Designing a minibinder against DNA polymerase III polC-type

Target, DNA polymerase III polC-type: MNFIAMDFETANHYPESACSLALVMVRNNKIVDRFYTVINPQMPFDASNIEVHQITAEDVKTAPTMAEVWPKIKDLYQPGMLVAAHNARFDTSVMRQSLARYNIQEPHYLVIDTLATSKIFEPDLPNHKLDTVSDALNVELWHHHNALSDSEACAGILINQNKEFGDEAIKNLIYQI

Starting binder: MSKFERAAQRIAEELQAKHPDMTVTIESIVEKGDELHIHFRLTSPKGVIEITRFLDIADVLAQ

Computed backbone of the complex, before any changes:
């Protein structure tokens, strides 16, 4: 299975406030590349968001804006490209809104939500939060609420599910942005 | 230059070609189990992007 796992952290409650992005590239069910950056959201940081992910305004003041990150990653967001996220409604909204702030049109790509897949393939868990599903599948989550760690765990979940259930079961859960 | 350093340099050249507006540096080359972890730092006046590439050591040694 070939795909990219993405994870954003946000500075505040607005989806356009992306302050970090990780991408984990998977080819033939193997992680082959990792991309990580902090992002200057050009927006205030809420204390509650800082408490969760520990990224501060100081950490990002010399970081690229989302408009400066986008040209480096846009080729990964094409109609035939599969992008995974745990609770993908969040990450796809952050992508769309962070780009829209700089008058960049939302890209078209395929999406799979490992929250949705885990509810189907691992139905007997007490919840389907990233840490719960990761633990159940013996996928390492070395620093929850860190974008790189969270995106690696998301990739591991989908690789595990693909190996156990096969491509046809996974294909039915893919949708188009 | 070792086989690991040559592999890292080849990837750095690929990244530099793809990102002509940034300076690509090899920050570290780390062996972890059967994998080679190569950390790149891409810098410009506008900021820093960090990329990590993961290679199978057996593939690198077979070049």

All structures and outcomes here are computed predictions about the binding interface, not measurements.

1. The I49S and R53A variant is predicted to be a weaker binder than the starting design, which remains the current lead. In the binder's third strand, I49 rests against target F35 and K72, and R53 forms a salt bridge with target D33. The variant cannot be placed reliably, and losing either the nonpolar bulk or the charge could be responsible.

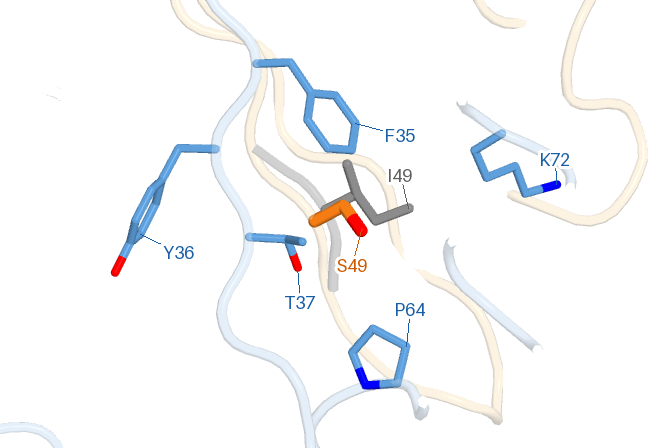
I49S overlaid on the earlier pose near target F35 and K72, with the old side chain gray, the new one orange and target residues blue. Throughout, dashed lines are the polar contacts of just the one model drawn; the discussion ignores those that don't recur across predictions.

2. The binder with H19E should bind less avidly than the current lead. Binder H19 sits in a loop against target K72. Glutamate might seem a natural partner for lysine, but no dependable bound structure emerges to show such a pairing.

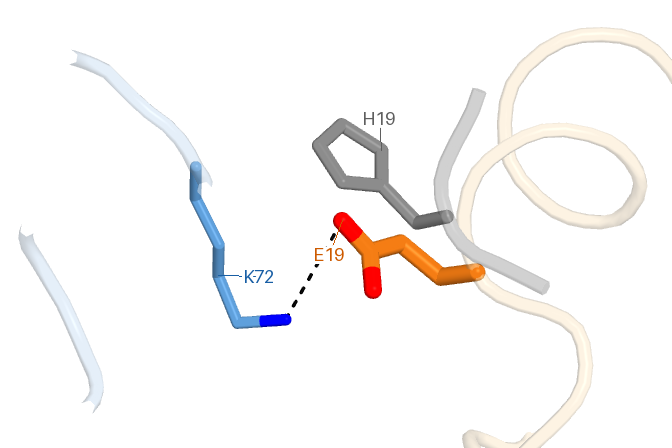
H19E beside target K72.

3. Following K46R, predicted affinity is roughly maintained, and the current lead stays. Binder K46 lies in a loop against target E68. Arginine preserves the positive charge near that acid, which may explain the tie, although the variant's placement is uncertain.

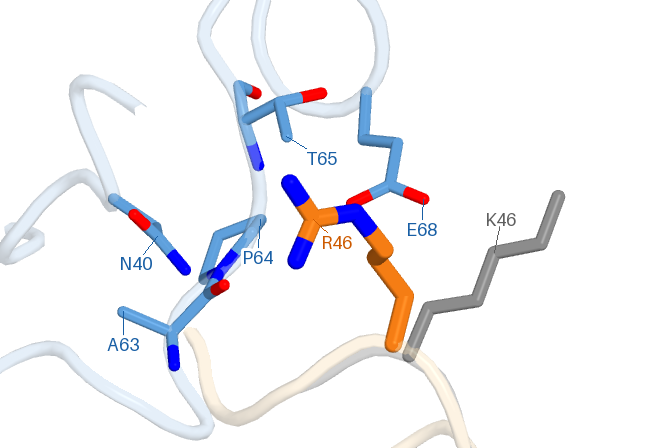
K46R overlaid on the earlier pose near target P64 and E68.

4. With D21Y and M22A, the design likely ranks below the current lead. Both binder loop residues meet target K72, D21 through a salt bridge and M22 through packing. The replacements remove a charge and shorten a nonpolar side chain, but their effects cannot be separated, and the new contacts are unresolved.

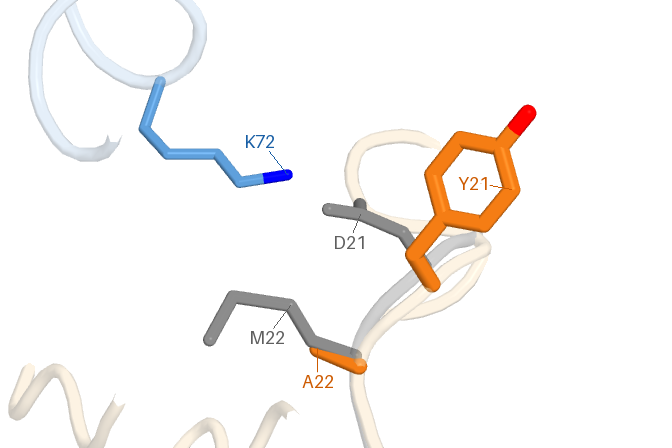
D21Y and M22A overlaid on the earlier pose beside target K72.

5. The H19N and I49F variant is predicted to be a far stronger binder and becomes the current lead. Binder N19 hydrogen-bonds to target K72, where histidine only packed. F49 keeps isoleucine's contacts with target F35 and K72 and also reaches T37 and P64, suggesting that the ring fills this patch better. Elsewhere, binder T52 gains a hydrogen bond to target R34 and binder D56 a salt bridge to target K30, while binder M22 loses its packing against K72. Either replacement, or both, may drive the gain.

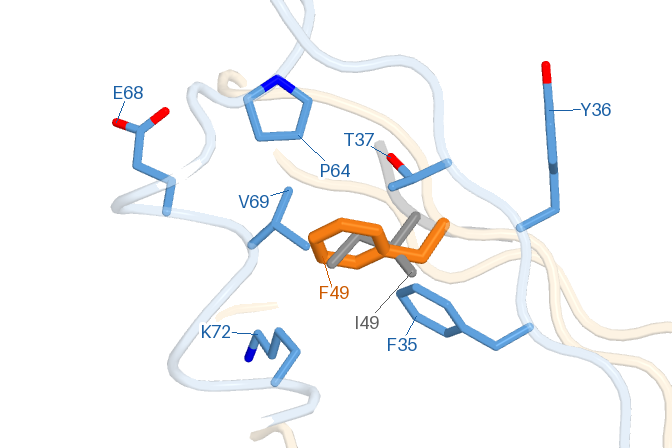
I49F among target F35, T37, P64 and K72.

6. The binder with E50H should bind far less avidly than the current lead. Binder E50, in the third strand, pairs its backbone with target Y36 and also leans against that residue. Histidine could make the same backbone bond, and without a reliable bound model the loss is unexplained.

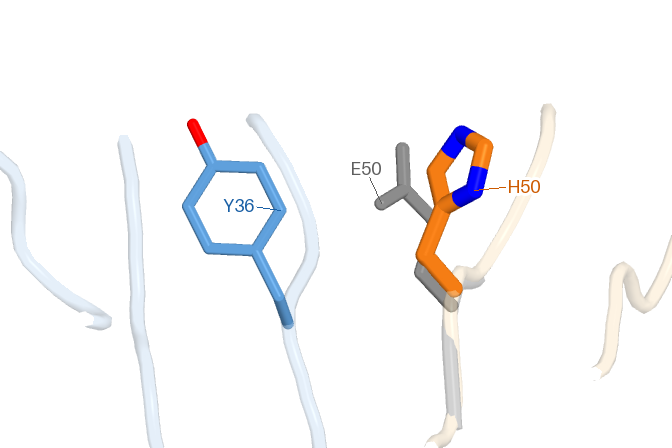
E50H overlaid on the earlier pose beside target Y36.

7. Following D21N and F49E, predicted affinity falls sharply relative to the current lead. Binder position 21 loses the charge that pairs with target K72, and an acid replaces the ring lying against target F35 and P64. Both changes are plausibly costly, though the new arrangement is uncertain.

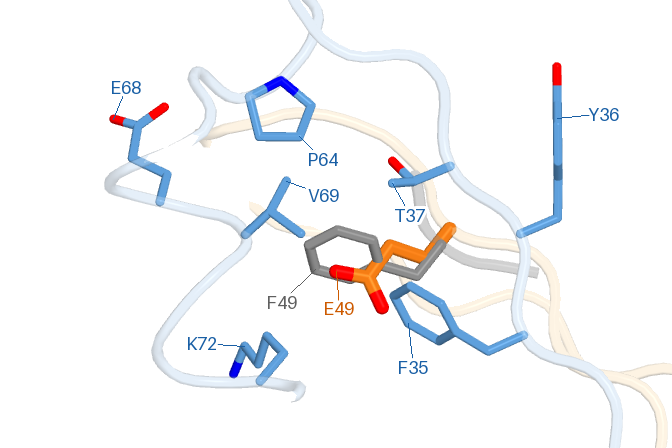
F49E overlaid on the earlier pose near target F35, P64 and K72.

8. With R53L, the design likely ranks far below the current lead and has no settled placement. Leucine offers nonpolar bulk but cannot reproduce arginine's salt bridge to target D33, suggesting that packing alone is not enough here.

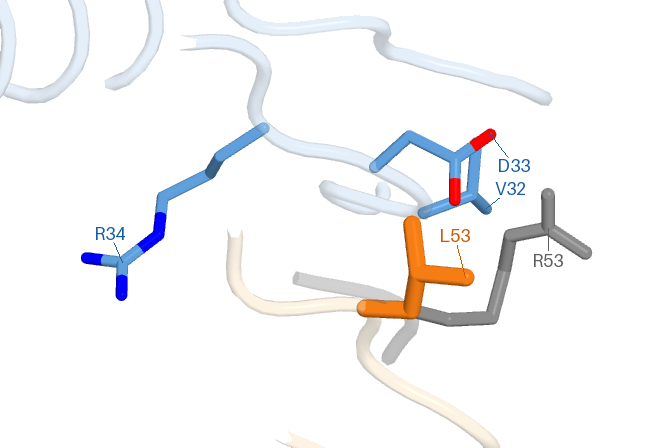
R53L overlaid on the earlier pose near target V32, D33 and R34.

9. The F49D and D56Y variant is predicted to be a far weaker binder than the current lead. Aspartate is short and charged, probably a poor match for the surface around target F35, and tyrosine cannot keep the salt bridge to target K30. No trustworthy complex shows which matters more.

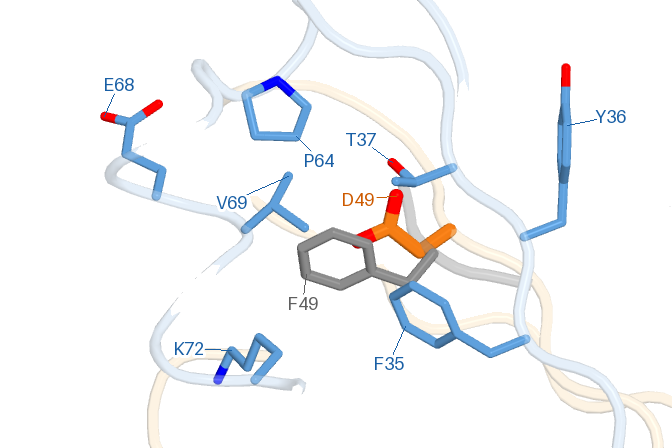
F49D overlaid on the earlier pose near target F35, T37 and P64.

10. The binder with D21W should bind far less avidly than the current lead. A bulky neutral ring replaces the loop acid that pairs with target K72, and the binding geometry becomes uncertain. Lost charge would also fit designs 4 and 7, although tryptophan's size may contribute.

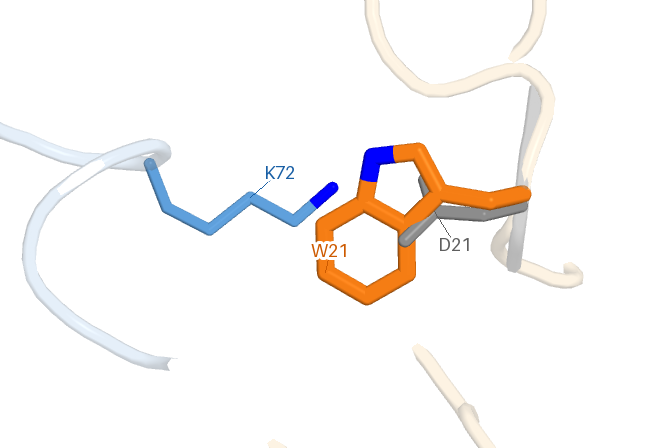
D21W overlaid on the earlier pose beside target K72.

11. Following R53A, computed affinity drops steeply from that of the current lead. The new contacts are unresolved, but alanine, like leucine, cannot form a salt bridge with target D33. Two single replacements now point to the value of arginine's charge and reach.

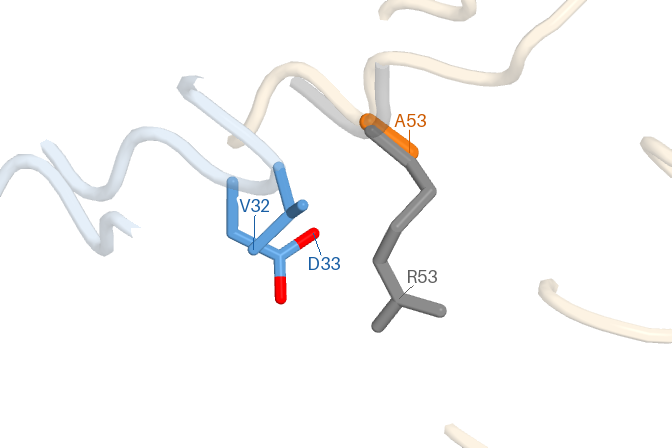
R53A overlaid on the earlier pose near target V32 and D33.

12. With R6Q and F49I, the design likely ranks below the current lead. Binder position 6, in the first helix, has no lasting target contact with either side chain. Isoleucine at 49 touches only target F35, giving up T37, P64 and K72, and binder D56 loses its salt bridge to target K30. This supports a role for the ring in design 5, though an effect of R6Q cannot be excluded.

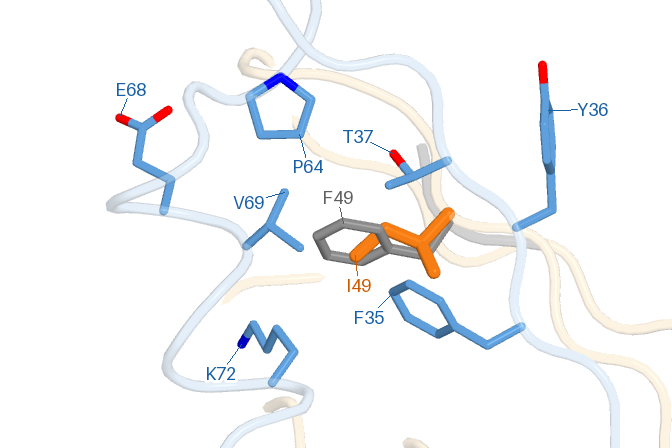
F49I among target F35, T37, P64 and K72.

13. The V48Y and I51K variant is predicted to be a far weaker binder than the current lead. In the binder's third strand, V48 makes a backbone hydrogen bond to target T37, and I51 lies against target F35. Tyrosine may crowd the strand, or lysine's charge may suit that nonpolar contact poorly, but the modelled complex is too uncertain to decide.

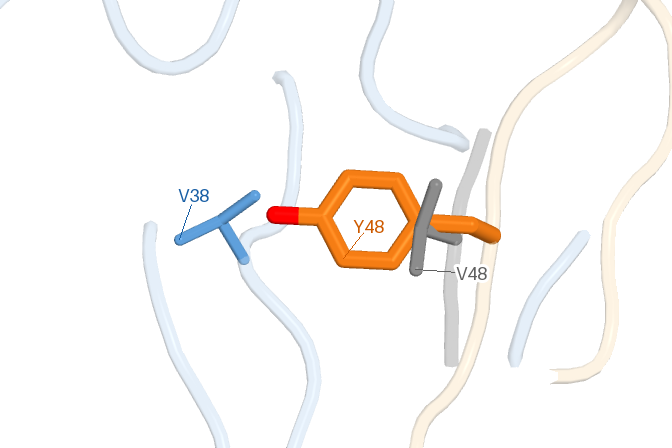
V48Y near target V38.

14. The binder with T43S should bind more avidly than the current lead, and it takes over that role. The replacement removes a methyl group in the binder's second strand. Neither threonine nor serine holds a contact with the target, so the contacts do not explain the gain.

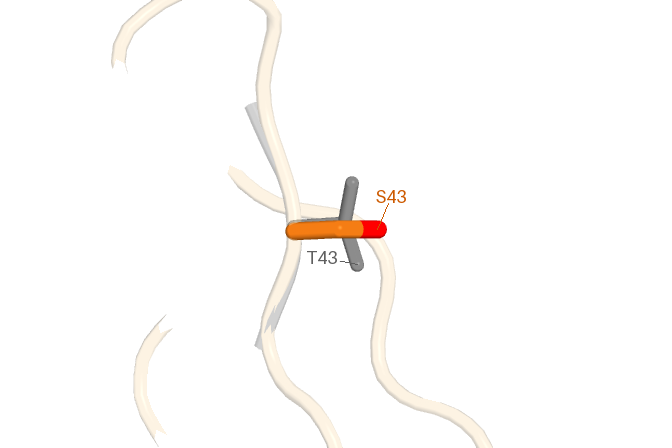
T43S, with no target residue close enough to be drawn.

15. Following E50H, now in the presence of S43, predicted affinity decreases greatly against the current lead. Histidine keeps both the backbone pairing and the packing that glutamate makes with target Y36. Unchanged contacts can evidently accompany a large predicted loss.

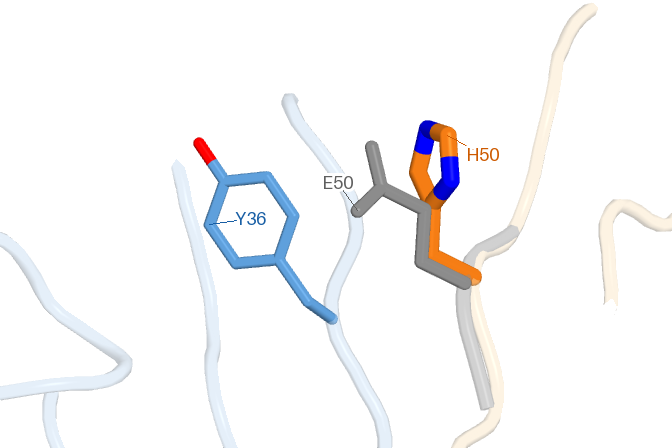
E50H beside target Y36.

16. With M22D and K46R, the design likely ranks far below the current lead. Binder M22 only grazes target K72, whereas D22 forms a salt bridge with it, but binder D21 loses its own. Binder R46 keeps the salt bridge that K46 makes to target E68 in this lead and adds packing. Since K46R alone is about neutral in the earlier setting of design 3, competition between neighboring acids for one lysine is a plausible cause.

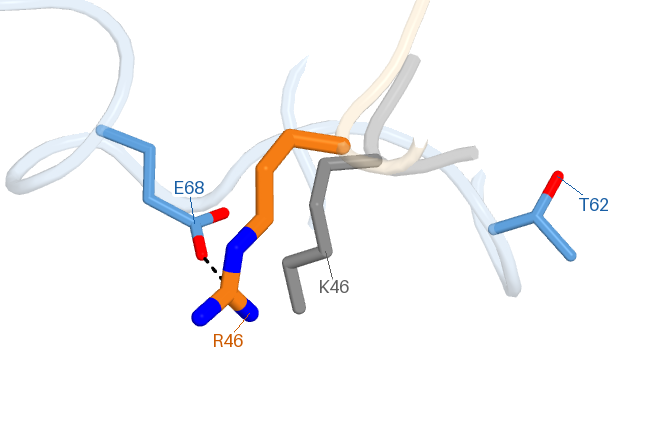
K46R near target T62 and E68.

17. The H39N and E50H variant is predicted to be a stronger binder than the current lead, and both replacements are kept. In the binder's second strand, H39 has no persistent target contact, while N39 just brushes target R34. Binder H50 retains the backbone pairing and packing with target Y36. Only H39N separates this design from design 15, so it accounts for the reversal when H50 is present, though it is never tested alone. Its faint contact explains little; perhaps histidine at 50 fits better without another histidine on the neighboring strand.

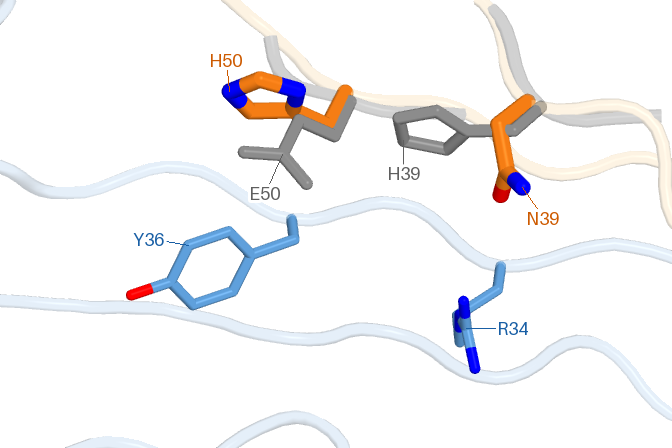
E50H and H39N near target R34 and Y36.

Design 17 is the best overall. It carries H19N, H39N, T43S, I49F and E50H, has a confidently modelled interface, and is predicted to bind far better than the start.

Final binder: MSKFERAAQRIAEELQAKNPDMTVTIESIVEKGDELHINFRLSSPKGVFHITRFLDIADVLAQ

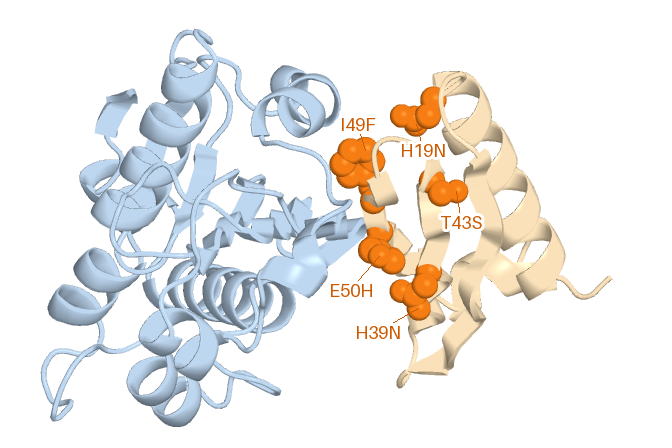
The final complex, with the target pale blue, the binder pale orange and side chains that differ from the start as orange spheres.

For this target, the predictions favor a binder strand that pairs with the target's own strand. Binder positions 48, 50, 52 and 54 make backbone hydrogen bonds with target T37, Y36, R34 and V32, respectively. Along that strand, the favored side chains are an aromatic F49 against target F35, T37, P64, V69 and K72, a nonpolar I51 against target F35, a hydrogen-bonding T52 at target R34, and an aromatic F54 across target I31 to R34.

Complementary charges surround this pairing. Binder R53 with target D33 and binder D21 with target K72 are the best supported, since single replacements at either bring large predicted losses. Binder N19 and M22 add a hydrogen bond and packing at that same lysine. The final model also pairs binder D56 with target K30 and binder K32 with target E140, though neither is tested alone.

The predictions disfavor removing the charges at binder positions 21 and 53 or placing glutamate at 19. On the less direct evidence of paired replacements, they also disfavor serine or an acid at 49, a second loop acid at 22, and tyrosine at 48 combined with lysine at 51. They prefer serine to threonine at 43, and favor histidine at 50 only together with asparagine at 39.